Student: The target is the HTH LytTR-type domain-containing protein from Intestinibaculum porci: MMKIIDMNQMKEIKLEKHEIIYTESYLNTLHIYTAKAHYTIKGHLPAFCEQASLVRVHESYAINLRYLYDFDNHDVFLLNYDVRLPIGITYRTTFQDAYKHYFEE

The starting nanobody, numbered sequentially, is: QVQLQESGGGLVQAGGSLRLSCKASGITLSRYVTTWYRQAPGKERELVALIILGGPTDTVDSVKGRFTISRDNVQNTVYLEMNNLKPEDTAVYYCNAQKIGSGLQYWGQGTQVTVSS

In silico complex, binder last:
Amino acid sequence: MMKIIDMNQMKEIKLEKHEIIYTESYLNTLHIYTAKAHYTIKGHLPAFCEQASLVRVHESYAINLRYLYDFDNHDVFLLNYDVRLPIGITYRTTFQDAYKHYFEE
Amino acid sequence: QVQLQESGGGLVQAGGSLRLSCKASGITLSRYVTTWYRQAPGKERELVALIILGGPTDTVDSVKGRFTISRDNVQNTVYLEMNNLKPEDTAVYYCNAQKIGSGLQYWGQGTQVTVSS
Repeated sequence: MMKIIDMNQMKEIKLEKHEIIYTESYLNTLHIYTAKAHYTIKGHLPAFCEQASLVRVHESYAINLRYLYDFDNHDVFLLNYDVRLPIGITYRTTFQDAYKHYFEE
Repeated sequence: QVQLQESGGGLVQAGGSLRLSCKASGITLSRYVTTWYRQAPGKERELVALIILGGPTDTVDSVKGRFTISRDNVQNTVYLEMNNLKPEDTAVYYCNAQKIGSGLQYWGQGTQVTVSS
């Protein structure tokens, strides 16, 4: 259980880590995407990833491996290919190590 | 040897229910995207439902609310629970397991589902 202050609703929201599909960073703002809603908070992606157990795949994106549907050399695909995000070159090893740990033990 | 074995098909009256099973050996299904497909005579094979490694599922609109996919990791088996069956659900149902990040796939031999009016 996490608590965030959603800028859109201007109130504290309780959020389960397993609900988060991915997060996008833009300037000092994080866009948190879940199946139910999109939340916007102030924050920085590295710190939020640690708090939410997300995996960086790009300078601007972090994903929840729970929703990983597929990947190739360039992109990750989250459930049903509805979300396609680029894998930054410098994040390839980070992603592949996290993927192996999560799924291949 | 990798093997996917479907079972649970048969003849059922419209409005009835069936539970299909896809039991795997040689691979661990929790490490694969498992998909049920179906193919009716004279038609192309179509996706019905899938379950991804982390547990989330998706189903095609035509069976949403009637069919449910699930996975039992202890039994290494994926299920398709089919309720309120209709004659248009008549098909051979196939289990497919795909390893993400590669083209590696395995197919079962199929199980016939026949829904009479």

Tutor: Every structure and outcome here comes from prediction rather than experiment.

Student: Is T57G predicted to improve on the starting design?

Tutor: No, it's a large step backward. The binder's Thr57, in CDR2, only grazes target Leu79, yet with glycine no reliable pose emerges. Contacts don't explain this; glycine may loosen the loop.

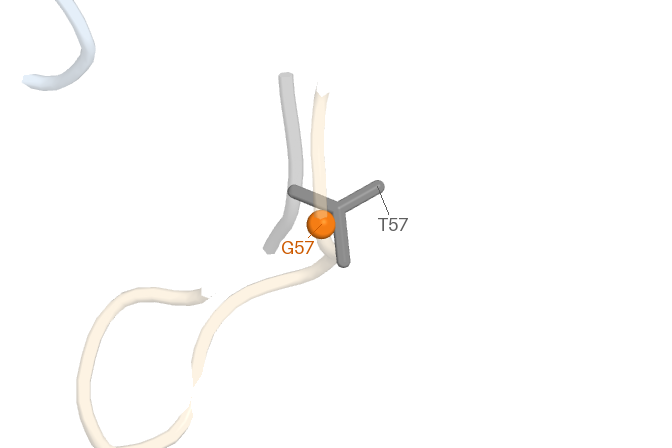
T57G laid onto the earlier pose, with old side chains gray, new ones orange and target residues blue, though none is close enough to appear here. The close-ups each come from a single predicted structure, whose polar contacts are dashed; the text counts only contacts that most of the models share.

Student: What's the predicted effect of L50W+P56Q+G101F?

Tutor: Strongly negative. In the baseline, our best design so far, binder Leu50 rests on target Tyr69, Pro56 lies against target Arg66 and Tyr67, and Gly101 in CDR3 hydrogen-bonds through its backbone to target Asp70. The variant has no convincing pose. Added bulk or lost proline rigidity could be responsible.

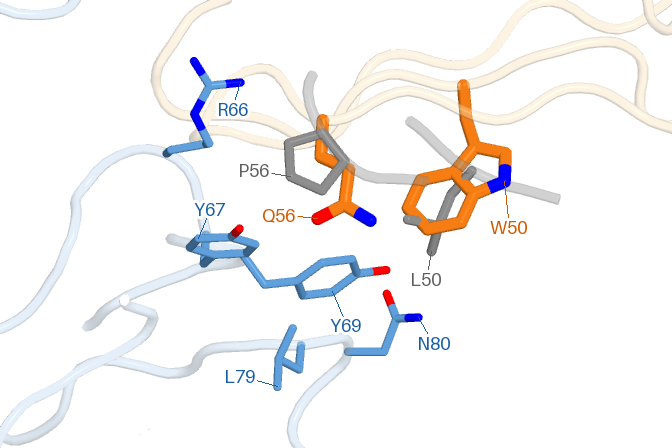
P56Q and L50W beside target Arg66, Tyr67, Tyr69, Leu79 and Asn80.

Student: Does L53I+Q98K+I100M lose or gain predicted affinity?

Tutor: It gains, becoming the baseline. In CDR3, Gln98 hardly reaches target Asp70, whereas positively charged Lys98 forms a salt bridge with it and a hydrogen bond to target Tyr81. Flexible Met100 keeps isoleucine's contacts with target Leu68, Asp70, Phe71 and Tyr99, adding Tyr69 and Phe103. Binder position 53 stays against target Phe103. No single substitution can take the credit.

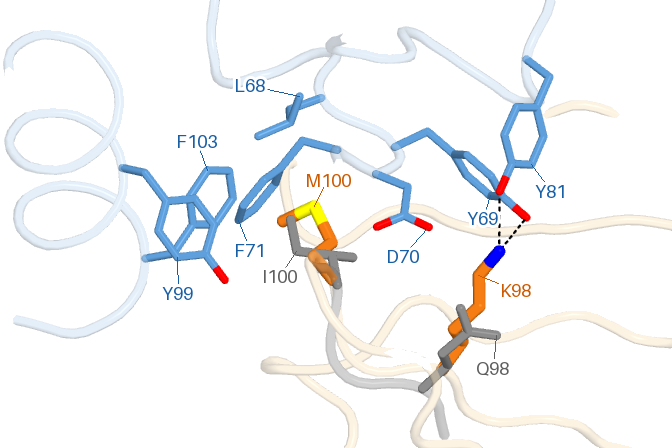
I100M and Q98K among target Leu68, Tyr69, Asp70, Phe71, Tyr81, Tyr99 and Phe103.

Student: How would you describe the predicted consequence of M100L?

Tutor: A decline. Leucine keeps methionine's other contacts but loses target Phe103. Its shorter, branched shape may fit this largely aromatic pocket less well.

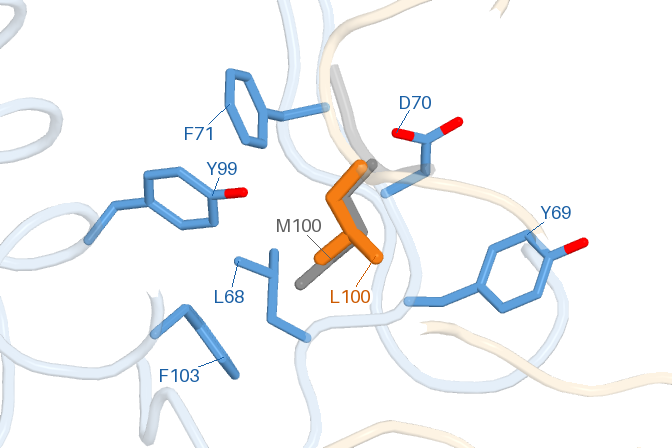
M100L among target Leu68, Tyr69, Asp70, Phe71, Tyr99 and Phe103.

Student: Is L50V+P56W+G101M expected to beat the baseline?

Tutor: No, it falls far behind, with no dependable pose. It shrinks binder Leu50, now against target Asn80, replaces the proline on target Arg66 and Tyr67, and enlarges the glycine bonded to target Asp70. These positions have again changed together, so the cause stays open.

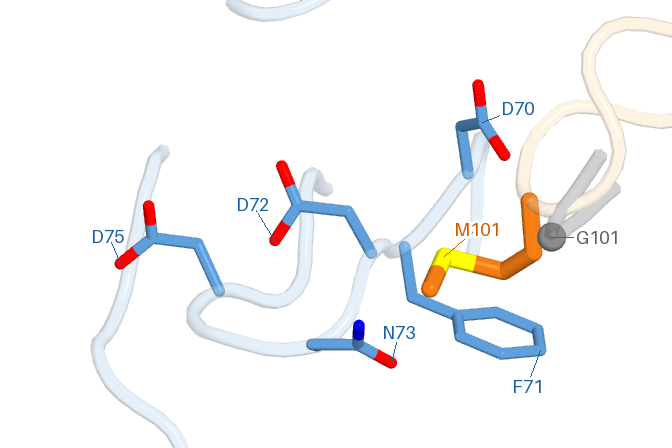
G101M laid onto the earlier pose, near target Asp70, Phe71, Asp72, Asn73 and Asp75.

Student: What effect is G54N predicted to have?

Tutor: A very negative one. The binder's Gly54 only brushes target Arg66 and Phe103, while asparagine packs against and hydrogen-bonds to target Tyr102. The contacts don't account for the loss, so a new hydrogen bond is no guarantee of progress.

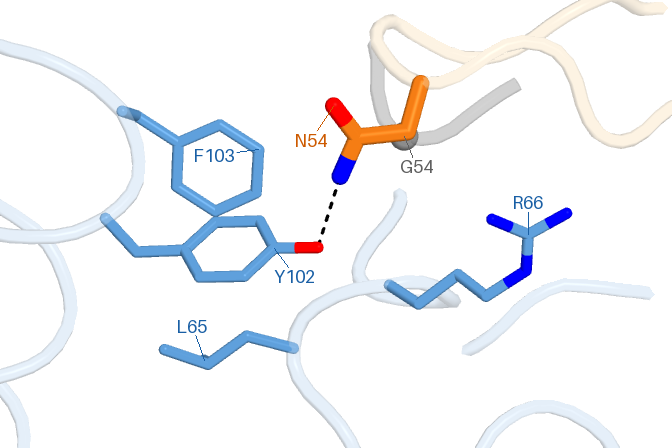
G54N near target Leu65, Arg66, Tyr102 and Phe103.

Student: With G101I, does predicted affinity rise or fall?

Tutor: It falls. Isoleucine retains the backbone hydrogen bond to target Asp70 and adds packing on target Phe71 and Tyr99, but binder Lys98 loses its salt bridge to Asp70. The bulk may shift CDR3 at that pairing's expense.

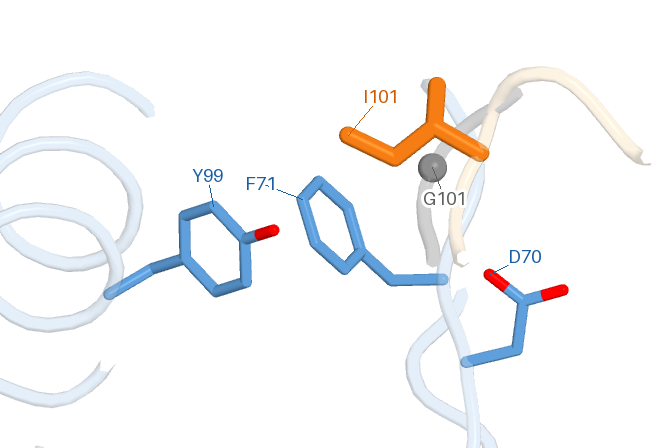
G101I beside target Asp70, Phe71 and Tyr99.

Student: What change in binding is predicted for R31K+I52L+M100I?

Tutor: Essentially none, so the baseline stays. In CDR1, Lys31 gives up arginine's hydrogen bond to the backbone of target Phe103. Binder Leu52 adds target Leu79 to isoleucine's contacts with Tyr67 and Tyr69, while Ile100 loses Tyr69. Binder Lys98 swaps its hydrogen bond from target Tyr81 to the Tyr69 backbone. Gains and losses may cancel.

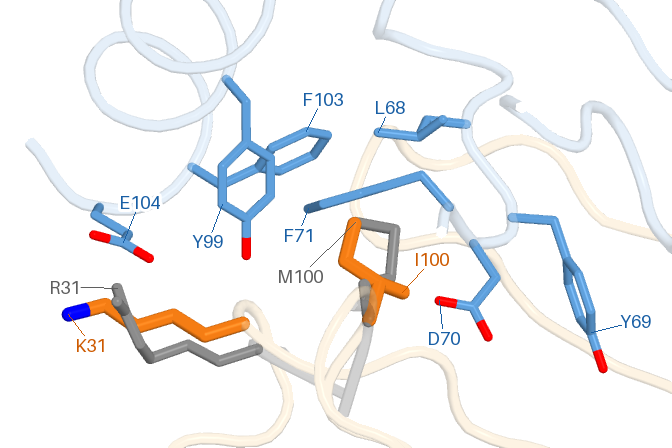
M100I and R31K with target Leu68, Tyr69, Asp70, Phe71, Tyr99, Phe103 and Glu104.

Student: Is M100Y a predicted improvement?

Tutor: No, it's a major setback. Methionine fits the pocket between target Leu68, Phe71, Tyr99 and Phe103, but tyrosine yields no trustworthy pose. Its large, rigid ring may be too much for the space.

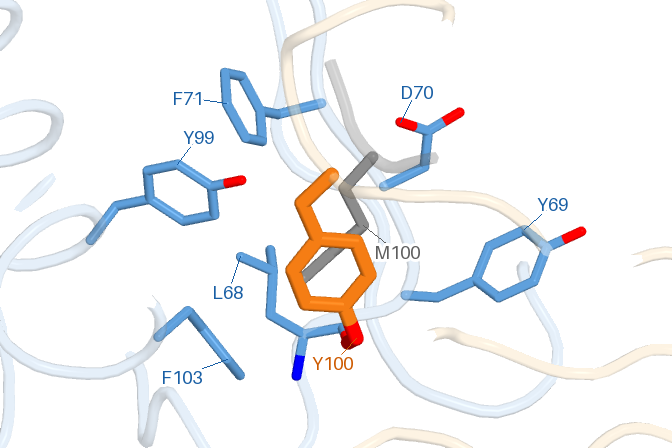
M100Y with target Leu68, Tyr69, Asp70, Phe71, Tyr99 and Phe103.

Student: What's the modelled effect of I52L+I53L+M100H on binding?

Tutor: Positive, and all three carry forward. Like methionine, His100 packs against target Leu68, Phe71, Tyr99 and Phe103, but it also hydrogen-bonds to Tyr99 and the backbones of Leu68 and Tyr69. Binder Leu52 adds target Leu68, and Leu53 stays on Phe103. Elsewhere, binder Leu50 regains target Tyr69 and Lys98 loses its bond to Tyr81. A compact ring satisfying the pocket's polar groups is a plausible explanation, though this trial doesn't isolate it.

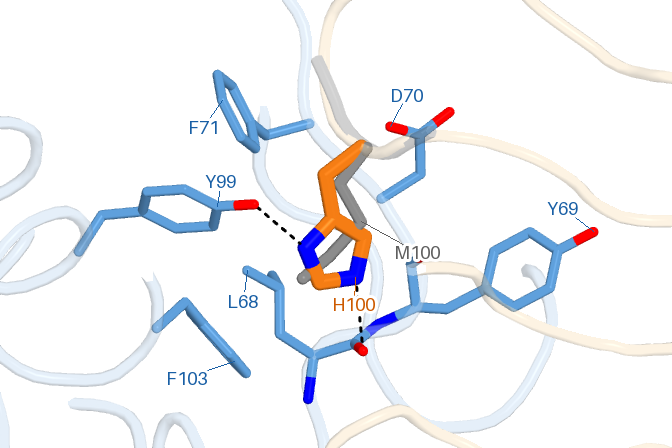
M100H among target Leu68, Tyr69, Asp70, Phe71, Tyr99 and Phe103.

Student: Is L50Y+L52E+H100L expected to lose or gain affinity?

Tutor: It loses heavily, and the binder adopts a different pose. Its Tyr50 now meets target Leu27 and Thr29, Glu52 hydrogen-bonds to target Thr29 and His31, and Leu100 lies against target Glu24, Tyr26 and His31. Losing both hydrophobic packing and histidine's hydrogen bonds may undermine the original site.

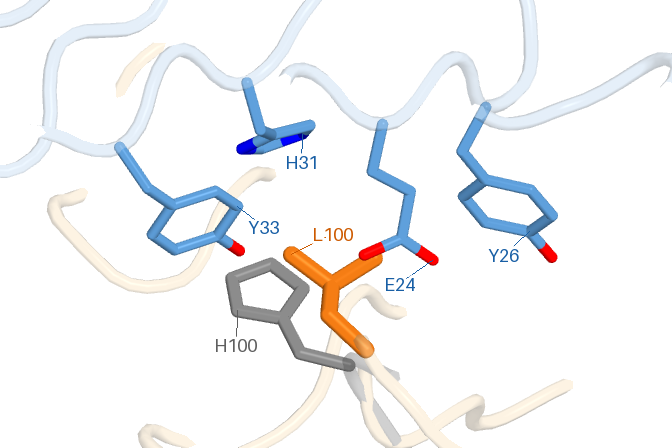
H100L, with the old binder laid onto the new pose, near target Glu24, Tyr26, His31 and Tyr33.

Student: How would you sum up the prediction for H100Y?

Tutor: A steep decline. Tyrosine occupies the pocket and hydrogen-bonds to the backbone of target Leu68, but lacks histidine's bonds to target Tyr69 and Tyr99. Together with M100Y, this suggests that ring size and the placement of polar atoms matter more than aromaticity.

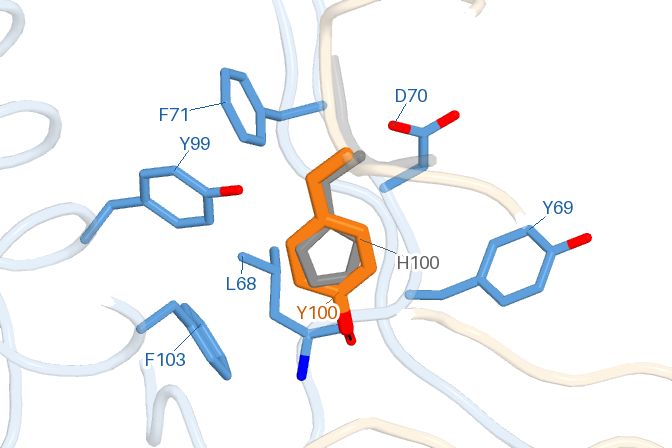
H100Y among target Leu68, Tyr69, Asp70, Phe71, Tyr99 and Phe103.

Student: Does L52D improve predicted binding?

Tutor: No, it's much worse, and no pose is credible. The binder's Leu52 nestles against target Tyr67, Leu68 and Tyr69, where burying aspartate's charge is probably costly.

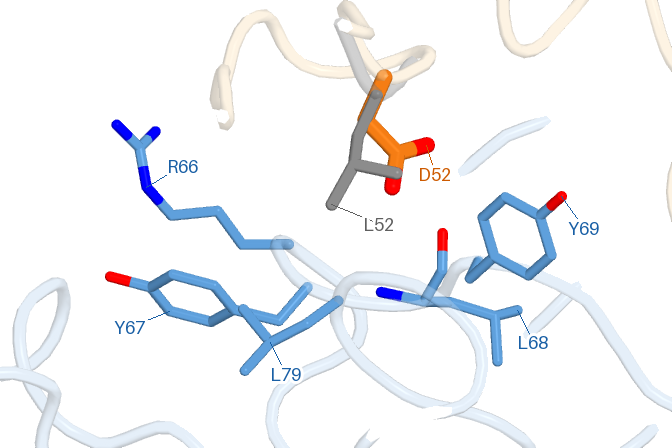
L52D laid onto the earlier pose, near target Arg66, Tyr67, Leu68, Tyr69 and Leu79.

Student: And the predicted effect of L52M?

Tutor: Sharply negative. Methionine keeps target Tyr67 and Tyr69 but trades Leu68 for Leu79. That hardly explains so large a drop, since isoleucine also misses Leu68. This patch may prefer a branched hydrophobic side chain.

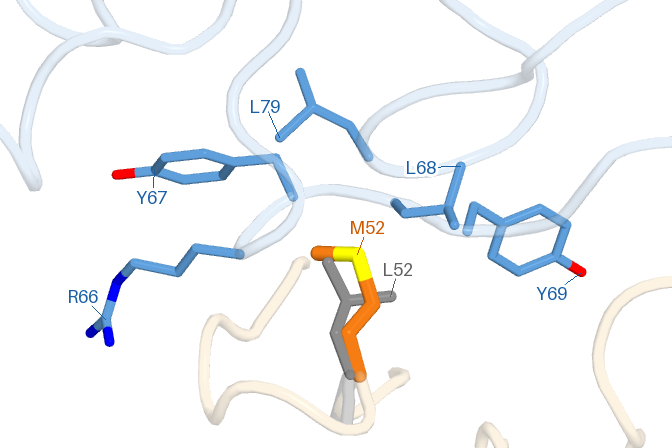
L52M beside target Arg66, Tyr67, Leu68, Tyr69 and Leu79.

Student: Does L52E gain or lose computed affinity?

Tutor: It loses a great deal, leaving no reliable pose. Glutamate reaches farther than aspartate, but likewise brings charge where leucine meets the target's tyrosine rings, which probably accounts for both results.

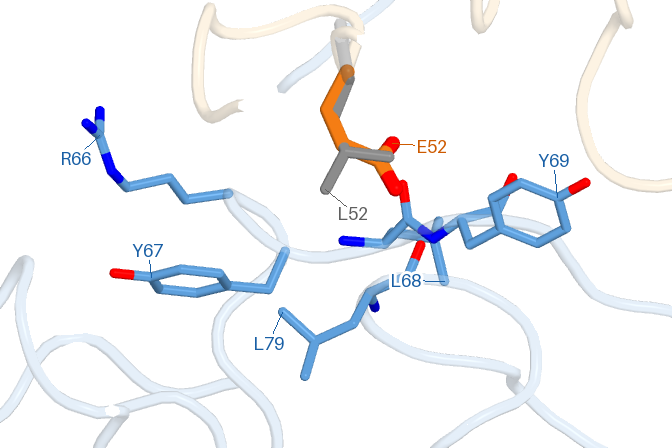
L52E laid onto the earlier pose, near target Arg66, Tyr67, Leu68, Tyr69 and Leu79.

Student: What consequence is predicted for L53F?

Tutor: A large decline. Phenylalanine keeps leucine's contact with target Phe103 and adds Tyr102. However, binder Leu52 loses target Leu68, and His100 loses its bond to the target's Tyr69 backbone. The bigger ring may nudge neighbouring residues out of place.

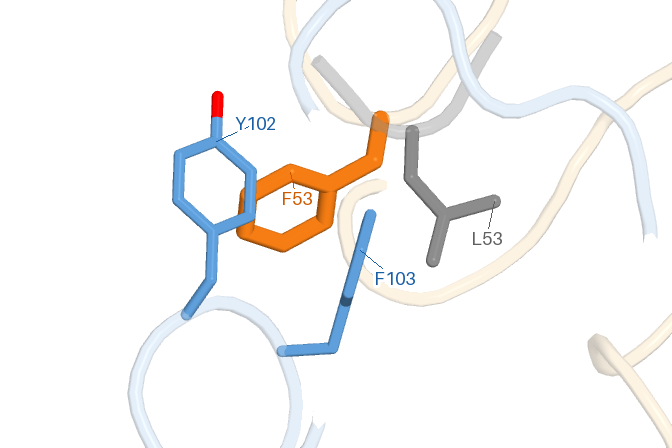
L53F beside target Tyr102 and Phe103.

Student: Is K98R expected to improve on the baseline?

Tutor: No, it's on par, so lysine stays. Arginine preserves the salt bridge to target Asp70 and the packing on Tyr69, and adds a hydrogen bond to Tyr69. The shared positive charge seems to be what counts.

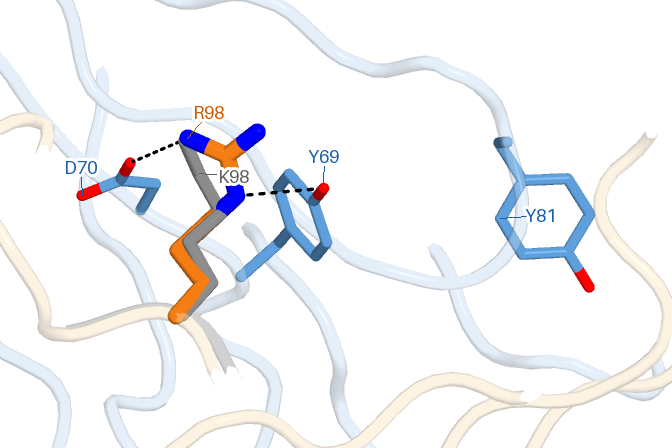
K98R near target Tyr69, Asp70 and Tyr81.

Student: What's the predicted effect of G54K?

Tutor: Positive, giving a new baseline. In place of glycine's backbone hydrogen bond to target Arg66, lysine bonds to the backbone of target Tyr102 and packs against Tyr102 and Phe103. Its long chain may lie along these helix rings while presenting its amine, a combination the shorter asparagine cannot offer.

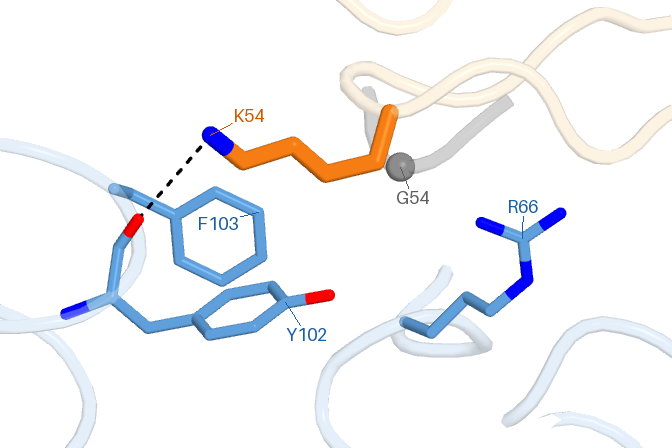
G54K near target Arg66, Tyr102 and Phe103.

Student: Does K54Y+T57I+G101V lose or gain predicted affinity?

Tutor: It loses substantially. Binder Tyr54 retains lysine's contacts and adds a backbone hydrogen bond to target Arg66. Ile57, like threonine, only skims target Leu79, and Val101 keeps the bond to target Asp70 while adding Phe71. Yet binder Leu52 loses target Leu68, and His100 loses Phe71. Bulk at 101 may contribute, as with G101I, but the substitutions aren't separated.

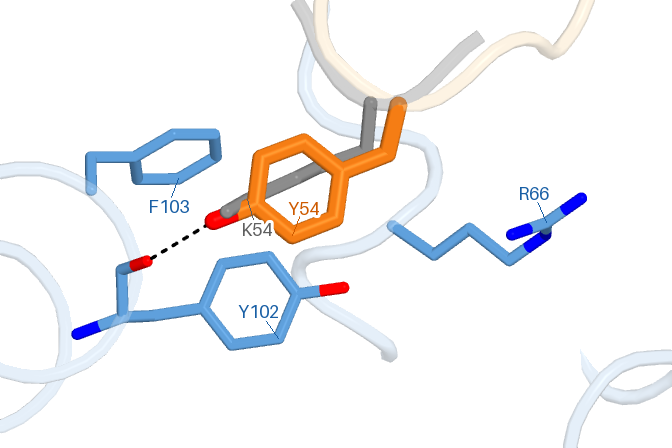
K54Y near target Arg66, Tyr102 and Phe103.

Student: Which design comes out best overall?

Tutor: The one with I52L+G54K+Q98K+I100H relative to the start, which it far surpasses in predicted binding, with a confidently modelled interface: QVQLQESGGGLVQAGGSLRLSCKASGITLSRYVTTWYRQAPGKERELVALILLKGPTDTVDSVKGRFTISRDNVQNTVYLEMNNLKPEDTAVYYCNAKKHGSGLQYWGQGTQVTVSS

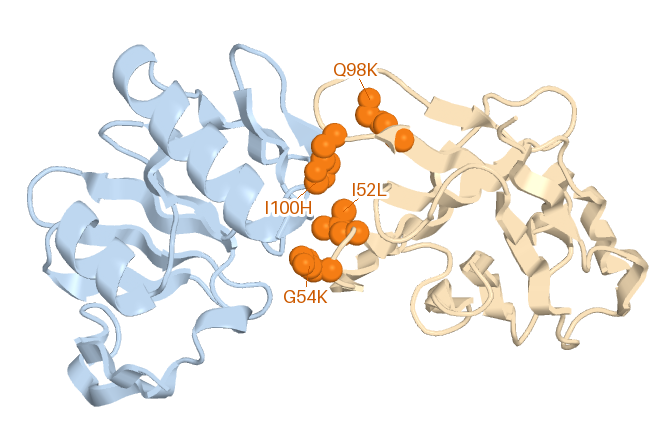
The final complex, target pale blue and binder pale orange, with side chains that differ from the start as orange spheres.

Student: What does this target want from a binder?

Tutor: The predictions favor covering the target's Tyr67-to-Phe71 stretch and the helix bearing Tyr99, Tyr102 and Phe103. In CDR3, they favor histidine at 100 for packing and hydrogen bonds, a positive charge at 98 for target Asp70, and glycine at 101. In CDR2, they favor branched hydrophobic side chains at 52 and 53, lysine at 54 and keeping Thr57. Binder Val33 and Leu50 cover target Tyr69, and Pro56 meets Arg66 and Tyr67, though none is varied alone.

They disfavor acids or methionine at 52, phenylalanine at 53, asparagine at 54, glycine at 57, tyrosine or leucine at 100, and bulk at 101. Extra contacts tend not to pay when they disturb those already made by binder positions 52, 98 and 100.